The target is a MobA-like NTP transferase domain-containing protein.

Target sequence: MLCGGRSRRMGRDKALLPHRHGGSLLQHACALALTTGLETVCLSSPGHGHRQHLATTPALRQVTVLEEQPPLEGPLLALGKLMTTYPGRPILLLACDLPNLTPPLLTTLATPLPPRRVRLATDGIRQQPLLASYGSGLAANLHQAVAAGVRSFRQWLPGLQVEWLRVPSTALVNLNNPQDLAATHDDNHP

Starting minibinder: QKFILFGISIGRRDSSTTERAAERATKLFEKFVDKDPKLSKKEKRRYKRMLRRAARRVLRRIRRAQ

The predicted pose of the binder on its target:
Amino acid sequence: MLCGGRSRRMGRDKALLPHRHGGSLLQHACALALTTGLETVCLSSPGHGHRQHLATTPALRQVTVLEEQPPLEGPLLALGKLMTTYPGRPILLLACDLPNLTPPLLTTLATPLPPRRVRLATDGIRQQPLLASYGSGLAANLHQAVAAGVRSFRQWLPGLQVEWLRVPSTALVNLNNPQDLAATHDDNHP
Amino acid sequence: QKFILFGISIGRRDSSTTERAAERATKLFEKFVDKDPKLSKKEKRRYKRMLRRAARRVLRRIRRAQ
């Protein structure tokens, strides 16, 4: 779970916004991730209170919180940090502002993956690098790309072997404002 | 949107601790579904059935990895 990125929606940390099913977006995403049986890590920044927030729910105390300084310039560098921190391990990358995800979707995304492959969610039009699994052998490739100036998934992914996971368009909807929170509730009732 | 919060789940060898964590999280997720005032009782039952099927798949995966 990547947490602690910048959030200016309603002047507050987006991870702590309420989910329509109850709890915060962060609590919901962590619970979702834990249902996959994978070790769950929340990458956060100091001062966001995510460790204390998750500790209030006993089932979520198993989530490891890593606090990194906010100068991680985007989600690609965050993935690189995680690959350094957990060498040789596959990484399921999940943004907490995707409130329409389900355990079956995550379980499918978490299926074992060849070391040099990426499983990337798509609805046939868009792709979501923050709803994706990254093979255990990609760290050197990513670090070399970053050293060469690559800073976005758009720049990095074209050279990789991508396996697509088709998902409904509603799975790719982010929460960006209070209106999105209400619309997300309606969109979840197909 | 220019601000994103990210979570990560990383794979590791399965264990009894991992099984218990998944079970606890599934029950917590069921509570989240139950708290949604916009879902009918039928919709809540459907979501919980889906959650339990997913949990069974996770348990089978854990057992095969051992």

All structures and binding outcomes here come from computation rather than measurement.

## Variant 1: F6W/M50R

Binder Phe6, in the strand, grazes target Leu94 and Cys96, while Met50, in helix 2, rests on target Thr102 and Pro104. With F6W/M50R, predicted binding comes out about equal to the starting design, which remains the incumbent. Trp6 reaches target Ala15, Leu26, His50 and Cys96, but Arg50 finds no stable partner, so a gain and a loss may cancel.

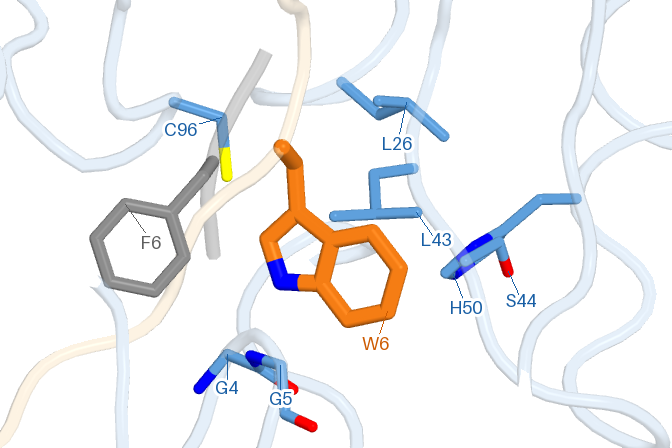
F6W near target Leu26, His50 and Cys96, with the old side chain gray, the new one orange and target residues blue. Each close-up shows one of several predicted models, with close polar atoms joined by dashes; the description keeps to bonds found in a majority of the models.

## Variant 2: D36I

Binder loop residue Asp36 lies against target His21 and hydrogen-bonds to it. The predicted effect of D36I is weaker binding, and the incumbent stays. Ile36 cannot be placed reliably, but its side chain cannot hydrogen-bond and may suit this polar site poorly.

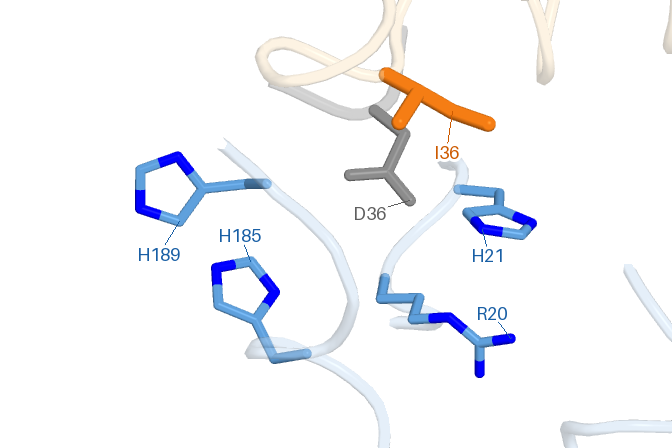
D36I beside target Arg20 and His21.

## Variant 3: A54H

Binder Ala54, in helix 2, touches target Pro103 and Pro104. With A54H, modelled binding improves greatly, making this the incumbent. His54 keeps both contacts, adds target Thr35 and Thr107, and hydrogen-bonds to Thr107 and the Pro103 backbone. Fuller packing with polar anchoring probably explains the gain. Binder Phe3 also picks up target Leu130.

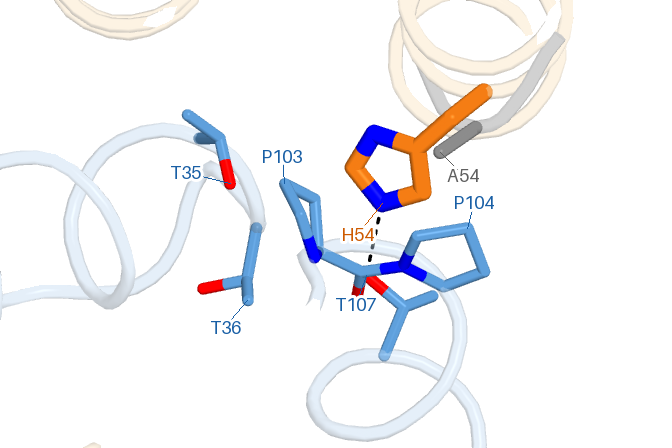
A54H among target Thr35, Pro103, Pro104 and Thr107.

## Variant 4: I10W/F29L

Binder loop residue Ile10 contacts target Leu38, and Phe29, in helix 1, covers target His28, Ala31, Leu32 and Pro103. The prediction for I10W/F29L is that binding is up, and both replacements carry forward. Trp10 meets target Ala110, while Leu29 retains target Ala31 and Leu32. Binder Ala22 and Phe32 gain contacts, so helix 1 may seat better, but neither replacement can be credited alone.

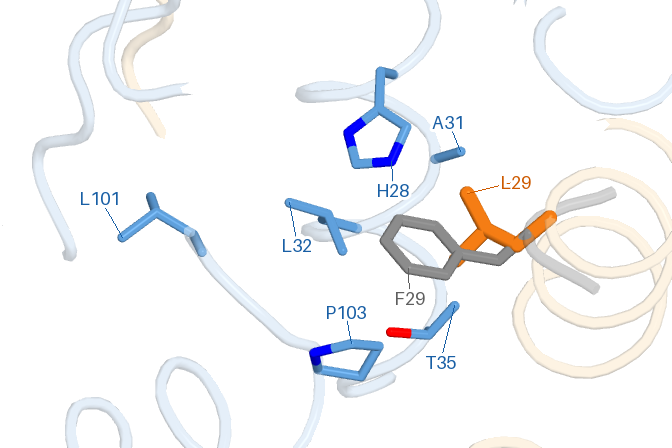
F29L facing target His28, Ala31 and Leu32.

## Variant 5: I4W/W10L

Binder strand residue Ile4 touches target Leu26 and Cys96 and shares a backbone hydrogen bond with Leu94; binder Trp10 touches target Ala110. I4W/W10L matches the incumbent in predicted binding and is not kept. Trp4 moves to target Pro75 and Leu130, and Leu10 to target Glu39 and Arg89, apparently an even exchange.

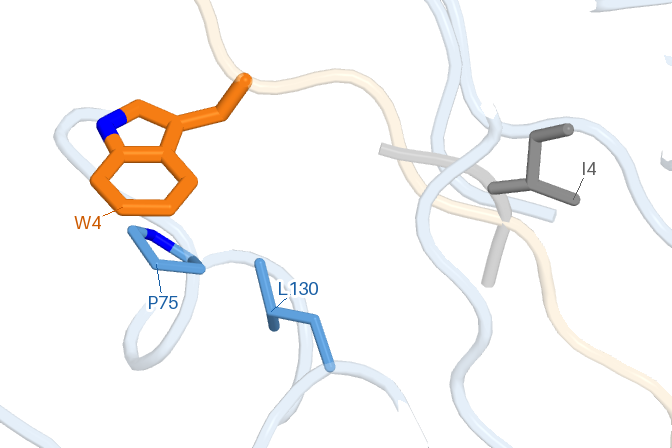
I4W near target Pro75 and Leu130, with the old binder overlaid on the new pose.

## Variant 6: Q1M

The binder's N-terminal Gln1 brushes target Leu2 and Lys14. With Q1M, computed binding comes out level with the incumbent, which stays. Met1 settles against target Lys14, and binder Phe6 against target Ala29 and Cys30, but these contacts seem to add little.

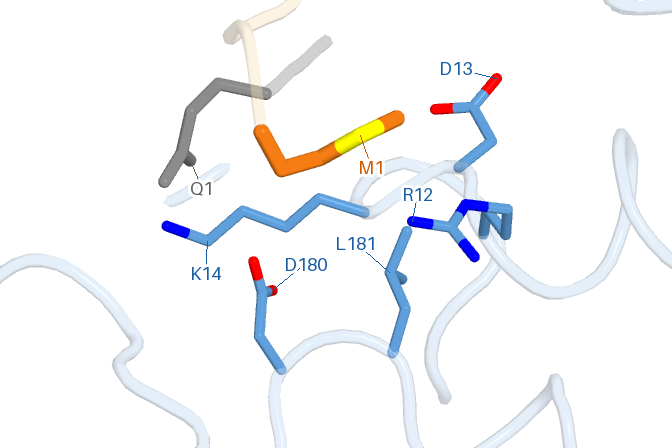
Q1M near target Asp13 and Lys14, with the old binder overlaid on the new pose.

## Variant 7: A25M/R57H

Binder Ala25, in helix 1, sits against target Ala31 and Leu34. Binder Arg57, in helix 2, contacts target Thr107 and hydrogen-bonds to Thr108. The expected effect of A25M/R57H is much weaker binding, so the pair is dropped. Met25 additionally reaches target Thr35, Ala59 and Leu60, but binder Ala21 and Leu28 lose contacts, and His57 lacks the hydrogen bond. Crowding under helix 1, the missing bond or both may be responsible.

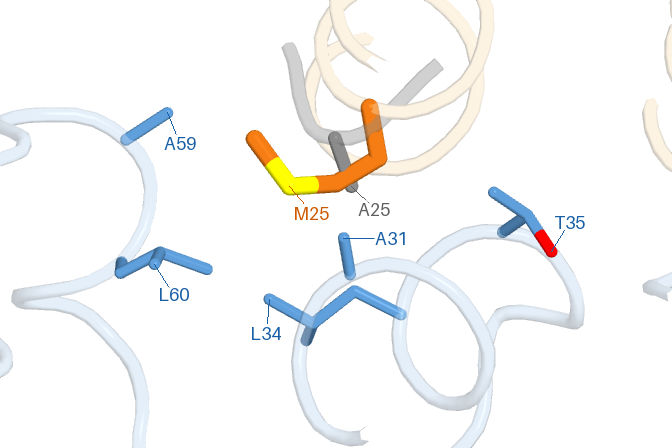
A25M among target Ala31, Leu34, Thr35 and Leu60.

## Variant 8: K2Y

Binder loop residue Lys2 only skims target Cys96. With K2Y, predicted binding holds steady, and the incumbent is retained. Tyr2 makes no lasting target contact, suggesting a peripheral position.

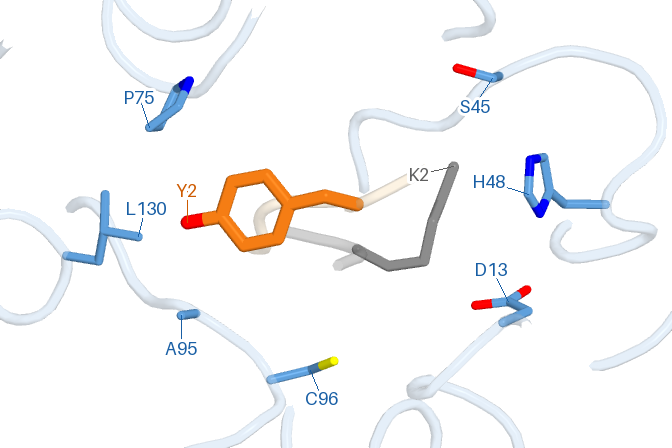
K2Y with target Ala95 and Cys96.

## Variant 9: I4P/D36E

Binder Ile4 contacts target Leu26, Leu94 and Cys96, and binder Asp36 leans on target His21. The prediction for I4P/D36E is that binding is flat, and neither is kept. Pro4 lies against target Met1 and Leu2, with a backbone hydrogen bond to Leu2 that may replace the one to Leu94. Glu36 preserves the negative charge but only grazes target His19, Arg20 and Gly22.

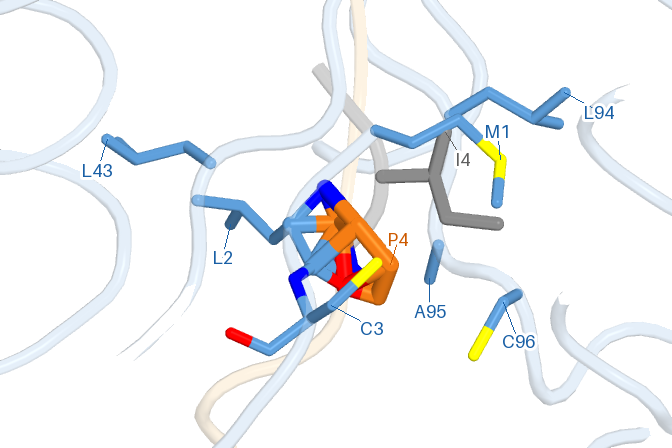
I4P near target Met1, Leu2 and Leu94.

## Variant 10: G7R/R12Y

Binder Gly7, in the strand, lightly touches target Leu38, Glu39, Val41 and Ile91; binder loop residue Arg12 has no consistent partner. G7R/R12Y matches the incumbent in modelled binding and is set aside. Arg7 forms a salt bridge with target Glu39 and contacts Tyr86 and Arg89, whose like charge may offset the bridge. Tyr12 merely brushes target Arg89.

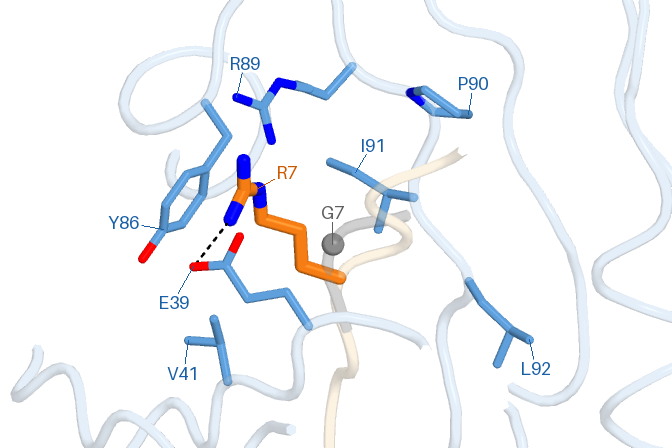
G7R beside target Glu39, Tyr86 and Arg89.

## Variant 11: V33N/H54L

Binder Val33, in helix 1, grazes target His21, while binder His54 nestles against target Thr35, Pro103 and Pro104, hydrogen-bonding to Pro103 and Thr107. With V33N/H54L, predicted binding comes out far weaker, and the incumbent stands. Asn33 hydrogen-bonds to target His21, while Leu54 touches target Pro103 and Thr107 without such bonds. Losing the histidine is the likelier cause, though it is not isolated here.

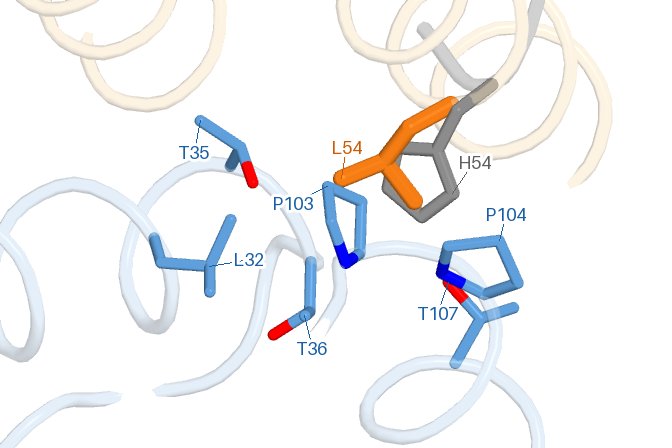
H54L among target Thr35, Pro103 and Thr107.

## Variant 12: I4A/H54A

Binder Ile4 contacts target Leu26, Leu94 and Cys96, and binder His54 bridges target Pro103 and Thr107. The expected effect of I4A/H54A is much weaker binding, and both are discarded. Each alanine makes only glancing contact, and the hydrogen bonds at both positions disappear. Since other variants tolerate changes at position 4, removing His54 probably dominates.

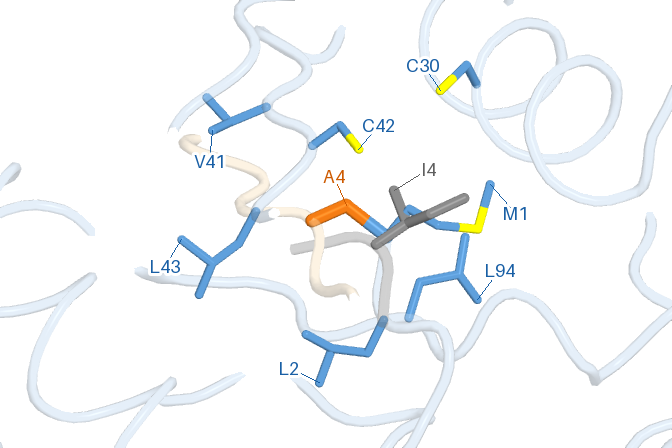
I4A near target Leu2, Cys42, Leu43 and Leu94.

## Variant 13: L29H/D36K

Binder Leu29 rests on target Ala31 and Leu32, and binder Asp36 on target His21. With L29H/D36K, computed binding deteriorates sharply, leaving the incumbent in place. His29 hydrogen-bonds to target His28 but leaves Ala31. Lys36 bonds to the backbone of target His19 and lies against Arg20 and Gly22. A polar ring on a nonpolar patch, or positive charge beside Arg20, may outweigh the new bonds.

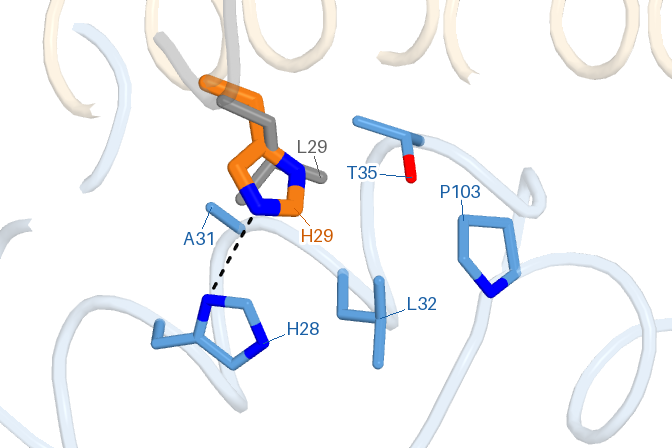
L29H facing target His28, Ala31 and Leu32.

## Variant 14: L5K/A22V

Binder strand residue Leu5 contacts target Ala78, Leu82 and Leu93, and binder Ala22, in helix 1, touches target Thr35. The prediction for L5K/A22V is that binding is up, and this becomes the incumbent. Lys5 lies along target Ile91, and Val22 may cover target Thr35 more fully. Binder Ile8, Arg57 and Val58 lose some packing, however, so the contacts do not clearly explain the gain.

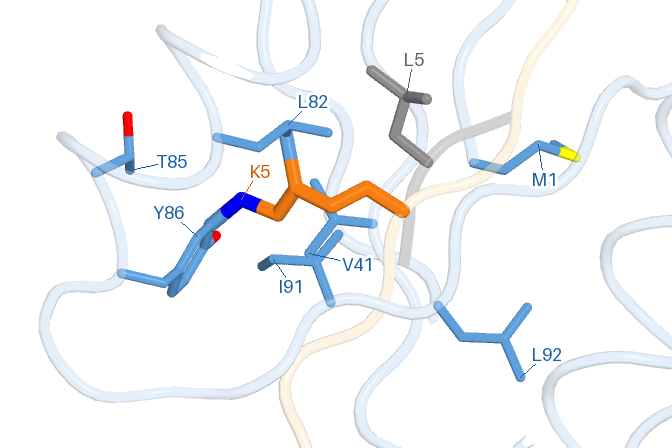
L5K near target Leu82 and Ile91.

## Variant 15: I4R

Binder Ile4 now only skims target Thr40, Val41, Leu92, Leu94 and Ala95. I4R matches the incumbent in predicted binding and is not adopted. The pose shifts, Arg4 has no stable partner, and binder Asp36 gains a salt bridge with target Arg20. Position 4 apparently has little to lose.

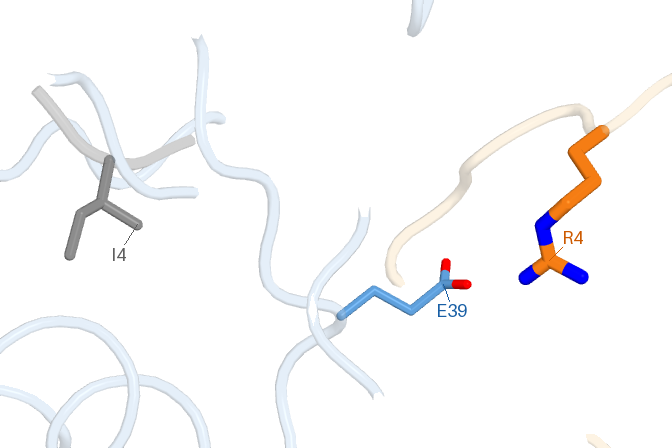
I4R with target Glu39, the old binder overlaid on the new pose.

## Overall design and target preferences

The best design is variant 14, which carries L5K/I10W/A22V/F29L/A54H. Its interface is modelled with confidence, and its predicted binding far exceeds that of the start.

Final sequence: QKFIKFGISWGRRDSSTTERAVERATKLLEKFVDKDPKLSKKEKRRYKRMLRRHARRVLRRIRRAQ

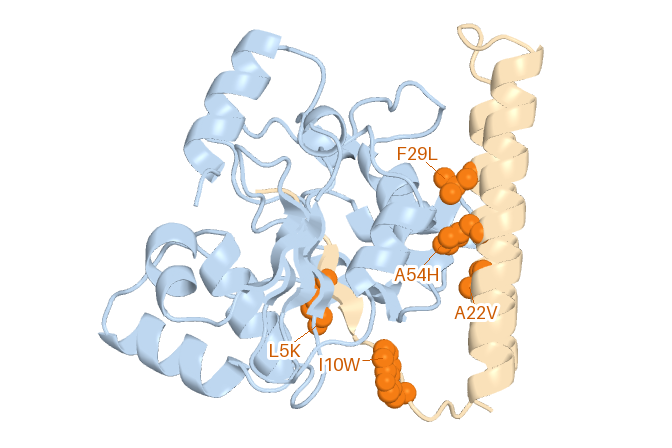
The final complex, with the target pale blue, the binder pale orange and side chains that differ from the start as orange spheres.

The predictions most clearly favor histidine at binder position 54, where it both fills the site at target Thr35, Pro103, Pro104 and Thr107 and forms hydrogen bonds. Binder Met50 and Leu51 add nonpolar contact nearby. Along helix 1, the favored face is hydrophobic: Val22, a small Ala25, Leu28, Leu29 and Phe32 cover the target helix from His28 to Thr35 and its surroundings. An acidic residue appears to suit position 36, near target Arg20 and His21. Binder Lys5 and Trp10 are favored only as tested, paired with Val22 and Leu29 respectively, while positions 1, 2 and 4 are permissive.

The predictions argue against alanine or leucine at 54 and isoleucine at 36. On paired evidence alone, they also caution against bulk at 25, histidine at 29 or 57, and lysine at 36.